The target is ribonuclease VapC from Treponema: MKAIYLLDTNVISEFAKKIPNEHVLERYYANETRCAIPAVVWQELIYGLEKMPEGKGRCIVADAIENLRSNMDIIPYDAFAAGICGELLARCDAAGTPSSYADTQIAAIAVANNMILVTHNERDFAALCKISMLKIEDWAR

The starting binder is a nanobody, numbered sequentially along its chain: EVQLVESGGGVVQPGGSLRLSCVASRISDSLANMAWYRQTPGNQRDWLATIIIDGSTFYADSVKGRFTVSRDNAKNTVYLQMNSLRPEDTALYYCRDFLFGYWGQGTLVTVSS

This is the structural model for those sequences.
């Protein structure tokens, strides 16, 4: 089945909480086979892991990350997405609302693959939504 | 590493009931957030139900009202009570660690006359 939802880091982090947001869980389970993560989010997860000191905590996070990789597609940041990202960065600059490289790369992957970005941080992507075809949803509501 | 063991499967007539169990072995006395899935040959595993550590439960539409997930923390066990069973419920049933995690071995449920 083709993925239609692209999950931001803050959505992935919800699953690590002791008591996750029930709306996020309900939406995830209803759409489990249609979710993917962008390579940029994967990068953020690996970076976070590599910063952790050796110990039991690091091992738990490493296991969670490996299990995530086994259960979800990782959508690449390829040349097509990079082209879109360059355009989006320029459009945001021209509008006087610059966007971070990481957020714009995530948005570009979503646009390039005609996916809906799922995030708790709608504010971080508001500028990008105004100047692009980016669609977002907040599953915590 | 948590190992999960499902049990309670068997053969039952349409309209019957079964209770499946999922026990964590070897590593922890407590189960956190757990989910039940089922799989028929040639198909993806279908999510059925989830129970959160606080006791909250969530169900797929296909099983709402017929299946109930519960937990017994003293026994480190999660249950799936299946009522009003139908032939289409015939499948291999799995429990899974919620955190993107480990699958159990599965327990077979066959619903036939």

All structures and binding outcomes here come from computation, and none has been measured.

What happens when the binder takes D54→A + F98→L, in CDR2 and CDR3?

Prediction: The pair is disfavored by the calculation, and no reliable binding pose emerges. Binder D54 only grazes target I19, whereas F98 rests against target F15, L25 and Y29. A leucine may cover that hydrophobic patch less well, though either change could be responsible.

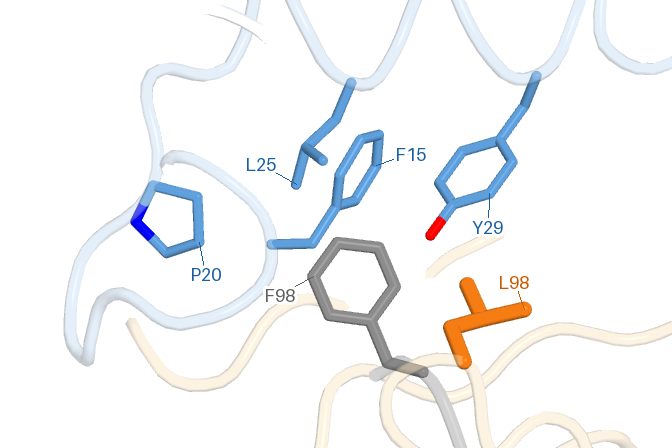
F98→L near target F15, L25 and Y29, with the old side chain gray, the new one orange and target residues blue. Here and below, any dashes link polar atoms that lie close in one sampled model; some don't hold up in repeat predictions, and the text doesn't count them.

How does N33→R + L99→I fare, in CDR1 and CDR3?

Prediction: It is predicted to be damaging, leaving the placement uncertain. Binder N33 hydrogen-bonds to the backbone of target K18, and L99 lies on target F15 and A16. Arginine may be too long for that bond, and isoleucine branches closer to the backbone than leucine.

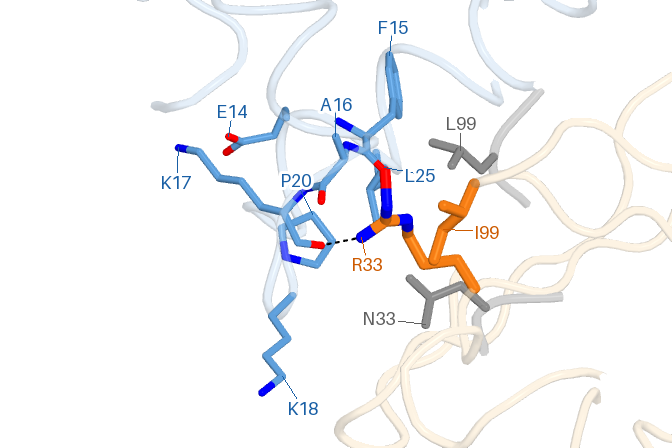
N33→R + L99→I, with target F15, A16 and K18.

What about T50→I in CDR2 + L99→E?

Prediction: The calculation disfavors this, with no dependable pose. Binder T50, beside target Y29, gives up its hydroxyl, while glutamate brings a charge where L99 meets nonpolar target F15 and A16. Either could be costly.

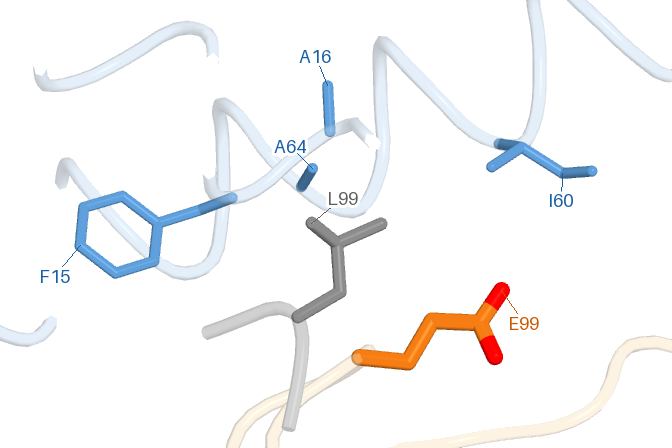
L99→E, with target F15 and A16.

What comes of the conservative pair L99→I + F100→Y in CDR3?

Prediction: These changes are disfavored too, and the pose is unresolved. Binder F100 nestles against target F15, N67 and L68, where an added hydroxyl may fit poorly. But L99→I has now appeared in two losing steps and is also suspect.

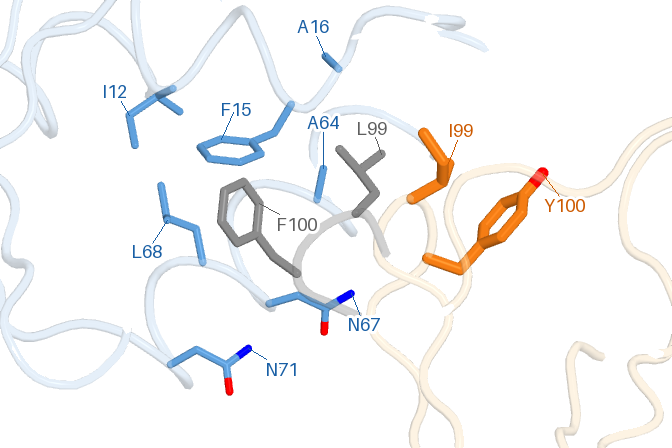
L99→I + F100→Y laid onto the earlier design's pose, with target F15, A16, N67 and L68.

How is N33→I + I52→L, in CDR1 and CDR2, received?

Prediction: The combination is predicted to be damaging and cannot be placed reliably. An isoleucine side chain cannot make binder N33's hydrogen bond to target K18. The other change keeps a hydrophobic group where I52 meets target L25, and its own effect is unknown.

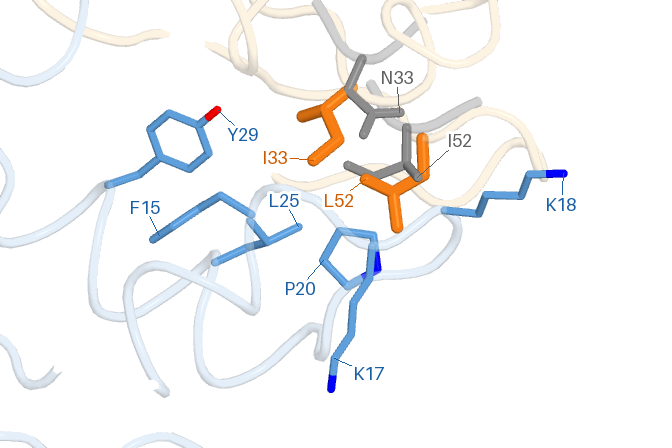
N33→I + I52→L, with target K18, P20 and L25.

And N33→Y + I53→E, in the same loops?

Prediction: Disfavored by the calculation, again without a trustworthy pose. Binder I53 leans on target K18, so glutamate might seem a natural partner for the lysine. Any such gain may be outweighed by a bulky ring replacing N33. The incumbent is still the starting design.

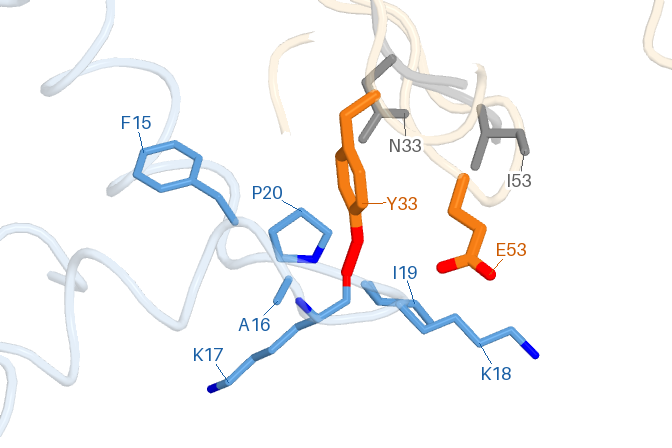
N33→Y + I53→E, with target K18 and I19.

What does D54→N do alone?

Prediction: It is favored by the calculation and becomes the incumbent. Binder D54 brushes target I19; N54 brushes both I19 and E22, and binder S56 gains a hydrogen bond to target E22. Removing a negative charge near that glutamate plausibly lets CDR2 settle beside it.

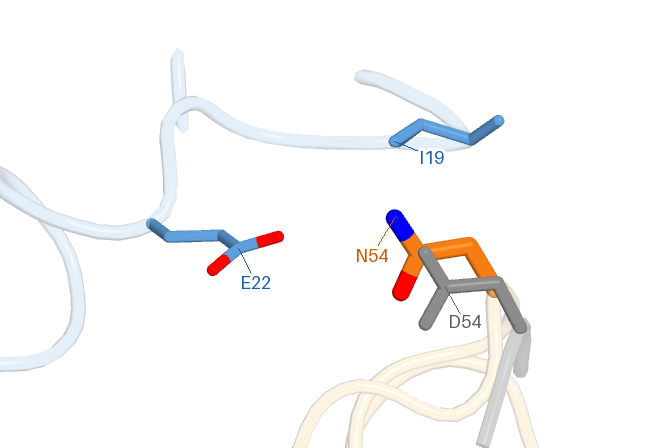
D54→N, with target I19 and E22.

With N54 in place, how does R26→F + S56→L, in CDR1 and CDR2, compare?

Prediction: It is predicted to be severely damaging, and the pose becomes uncertain. Binder R26 only skims target I60, but S56 supplies the new hydrogen bond to target E22. Leucine cannot, making it the likelier cause.

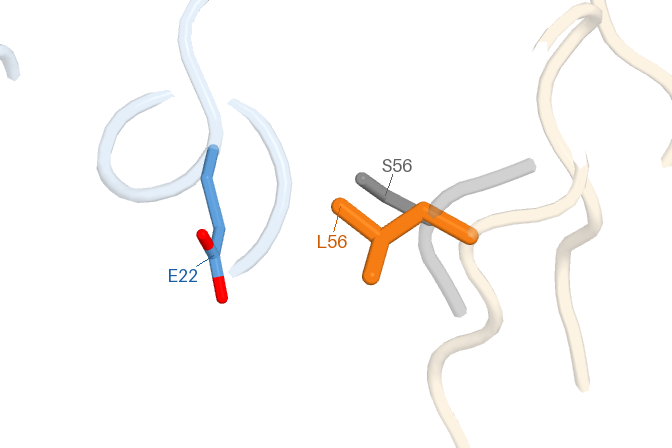
S56→L, with target E22.

What follows from D29→E in CDR1 + I53→M in CDR2?

Prediction: The pair is predicted to be tolerated, about level with the incumbent, and is not kept. Binder residue 29 has no lasting target contact in either form. I53 lies against target I19 and M53 against K18, while binder L99 picks up target A16, with no evident net benefit.

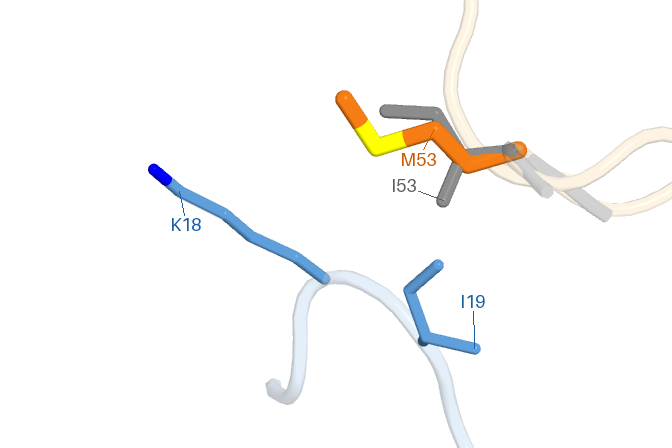
I53→M, with target K18 and I19.

How does CDR3 respond to R96→L + G101→Q?

Prediction: The calculation strongly disfavors it and finds no convincing pose. Binder R96 forms a salt bridge with target E32 and a hydrogen bond to N71, both impossible for leucine. Binder G101 bonds to target N67 through its backbone, an arrangement that may need glycine's flexibility.

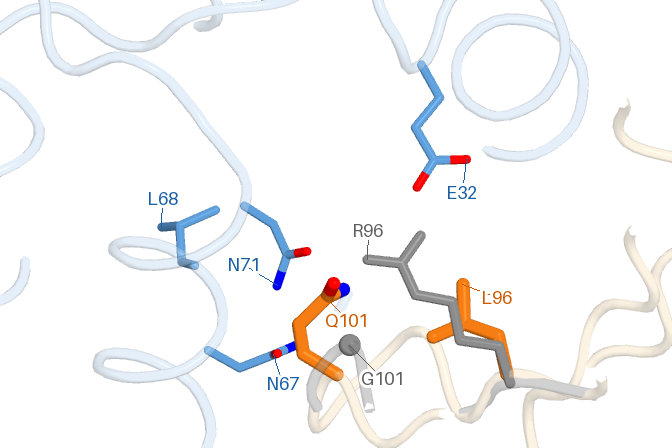
R96→L + G101→Q laid onto the earlier design's pose, with target E32, N67 and N71.

What is the effect of F98→M by itself?

Prediction: Severe damage is predicted, with no settled pose. In the incumbent, binder F98 sits among target F15, Y28 and Y29, and its backbone bonds to N67. Methionine is hydrophobic too, so this single change suggests that the aromatic cluster needs a broad, rigid ring.

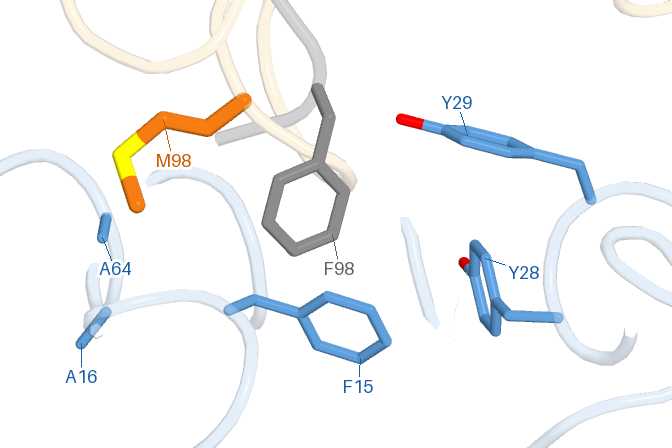
F98→M, with target F15, Y28 and Y29.

Where does I52→P + F100→M lead?

Prediction: It is heavily disfavored, and the binder's position is unclear. Binder I52 touches target L25, while F100 now lies along target D63 with a backbone bond to N67. Proline could distort CDR2, though the methionine may contribute.

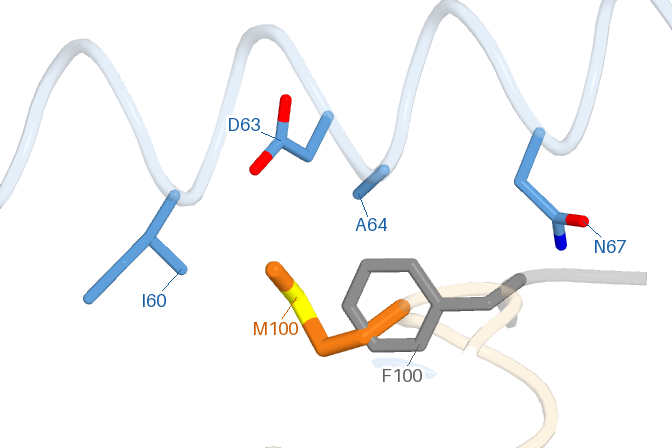
F100→M, with target I60, D63 and N67.

What if the changes are N54→H + L99→F?

Prediction: They are predicted to be damaging, with no secure placement. Binder N54 lightly touches target I19 and E22, and L99 contacts target F15. Both replacements add bulk, so crowding at either site is possible.

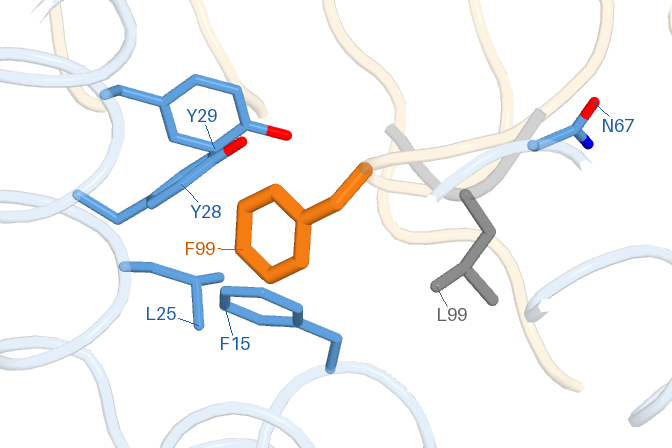
L99→F, with target F15, L25 and Y28.

How does I52→L + F58→L, both in CDR2, turn out?

Prediction: This pair is strongly favored by the calculation and becomes the incumbent. Binder L52 keeps target L25, and L58 adds L25 to the contacts F58 makes with target E22 and E26. Binder N33 regains its bond to the target K18 backbone, T50 bonds to target Y29, and F98 reaches target P20, while binder A35 leaves target Y29.

The leucines seem to seat the binder better around target L25. Since I52→L also appears in the losing pair with N33→I, that earlier loss may owe more to residue 33.

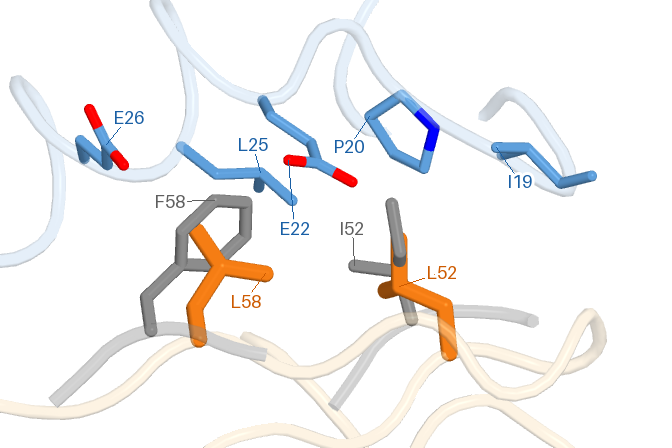
I52→L + F58→L, with target E22, L25 and E26.

From this incumbent, what does D29→P + L58→N bring?

Prediction: The calculation disfavors it sharply, and no firm pose remains. Binder D29 has no stable contact, but proline could reshape CDR1. Asparagine puts a polar amide where L58 covers target L25, between E22 and E26, probably weakening that hydrophobic contact.

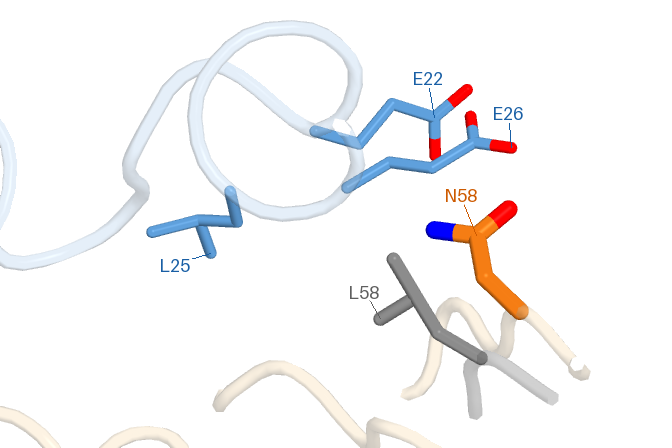
L58→N, with target E22, L25 and E26.

What of L52→T + F98→L?

Prediction: These are predicted to be very damaging, leaving the pose in doubt. Binder L52 and F98 both press on target L25, and F98 also on P20. Both side chains shrink, and the result fits the earlier losses on removing the ring at 98.

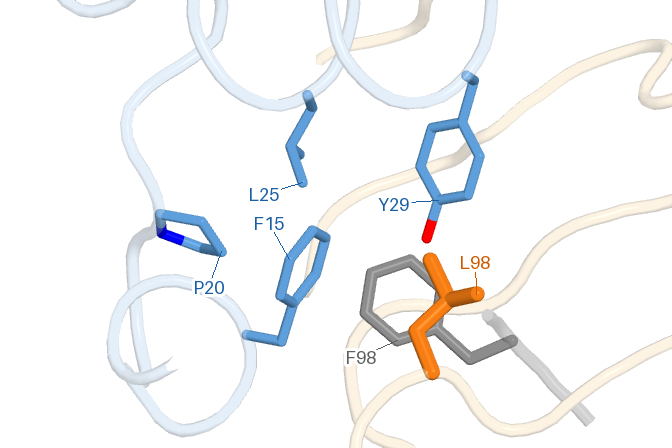
F98→L, with target F15, P20, L25 and Y29.

How does R96→K + F100→R in CDR3 compare?

Prediction: It is predicted to be advantageous and becomes the incumbent. Binder K96 only skims target N67 and N71, giving up R96's salt bridge to E32 and hydrogen bond to N71. Binder F100 lies among target F15, Y28, N67, L68, N71 and M72, whereas R100 runs along I60 and forms a salt bridge with D63.

Binder F98 trades target P20 for F15 and Y29, L52 takes up P20, and L99 leaves F15 and L25. The new charge pair and the reseated ring may outweigh the losses, but neither change is tested alone.

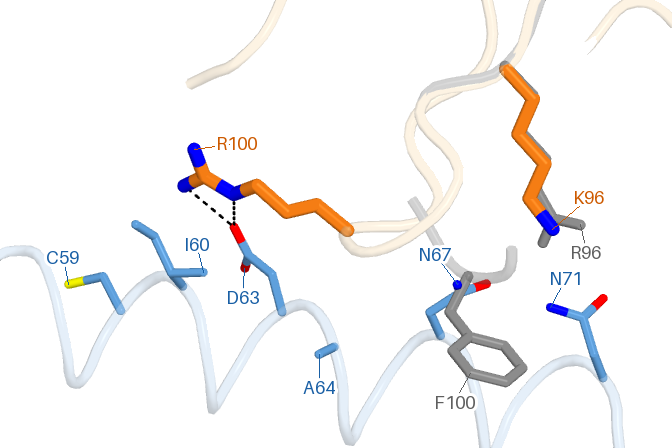
R96→K + F100→R, the old binder laid onto the new pose, with target I60, D63, N67 and N71.

What does L58→F do in this setting?

Prediction: The reversion is disfavored by the calculation and is not kept. Binder L58 touches target L25 and E26; F58 touches E22 and L25, and binder S56 loses its hydrogen bond to target E22. The larger ring may disturb that bond, supporting leucine at 58 in its own right.

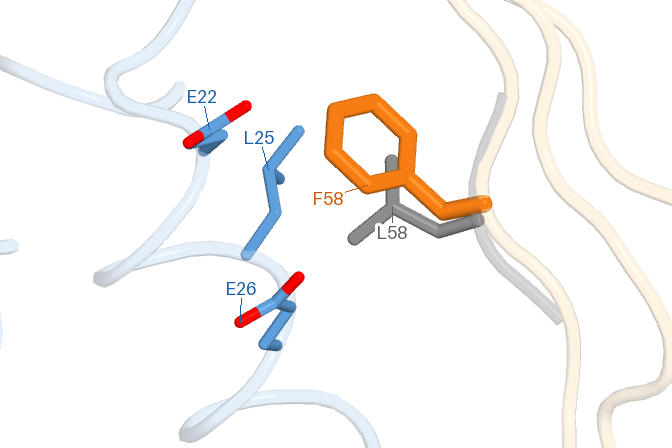
L58→F, with target E22, L25 and E26.

The best design carries I52→L + D54→N + F58→L + R96→K + F100→R and is strongly favored by the calculation over the start, with a confidently modelled interface: EVQLVESGGGVVQPGGSLRLSCVASRISDSLANMAWYRQTPGNQRDWLATILINGSTLYADSVKGRFTVSRDNAKNTVYLQMNSLRPEDTALYYCKDFLRGYWGQGTLVTVSS

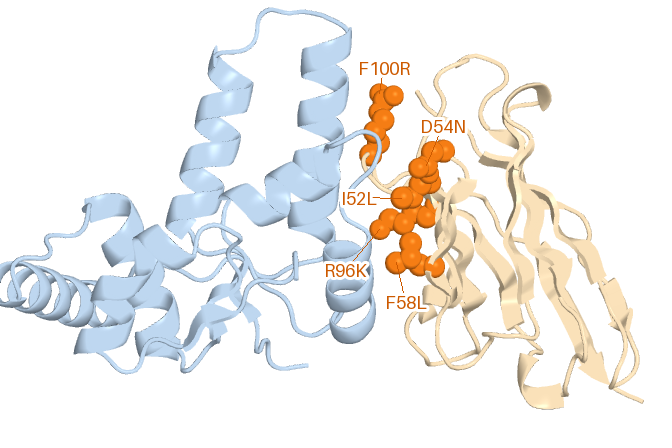
The final complex, target pale blue and binder pale orange, with side chains that differ from the start as orange spheres.

Against this target, the predictions favor a hydrophobic center edged with polar contacts. Binder F98 supplies an aromatic ring to target F15, L25, Y28 and Y29. Leucines at binder 52 and 58 flank target L25, L99 meets target A16 and A64, and W47 and T50 rest on target Y29.

At the edge, the favored design has small neutral residues, N54 and S56, near target E22, and N33 to bond with the target K18 backbone. Binder Y37 bonds to target E32, the backbone of 98 and 99 to target N67, and R100 and Y102 to target D63. The salt bridge from binder 96 appears dispensable when K96 and R100 come together.

Single changes argue against methionine at binder 98, phenylalanine at 58 and aspartate at 54. Paired changes, with less certainty, argue against replacing N33, S56, L99 or G101, and against proline or threonine at 52 and asparagine at 58.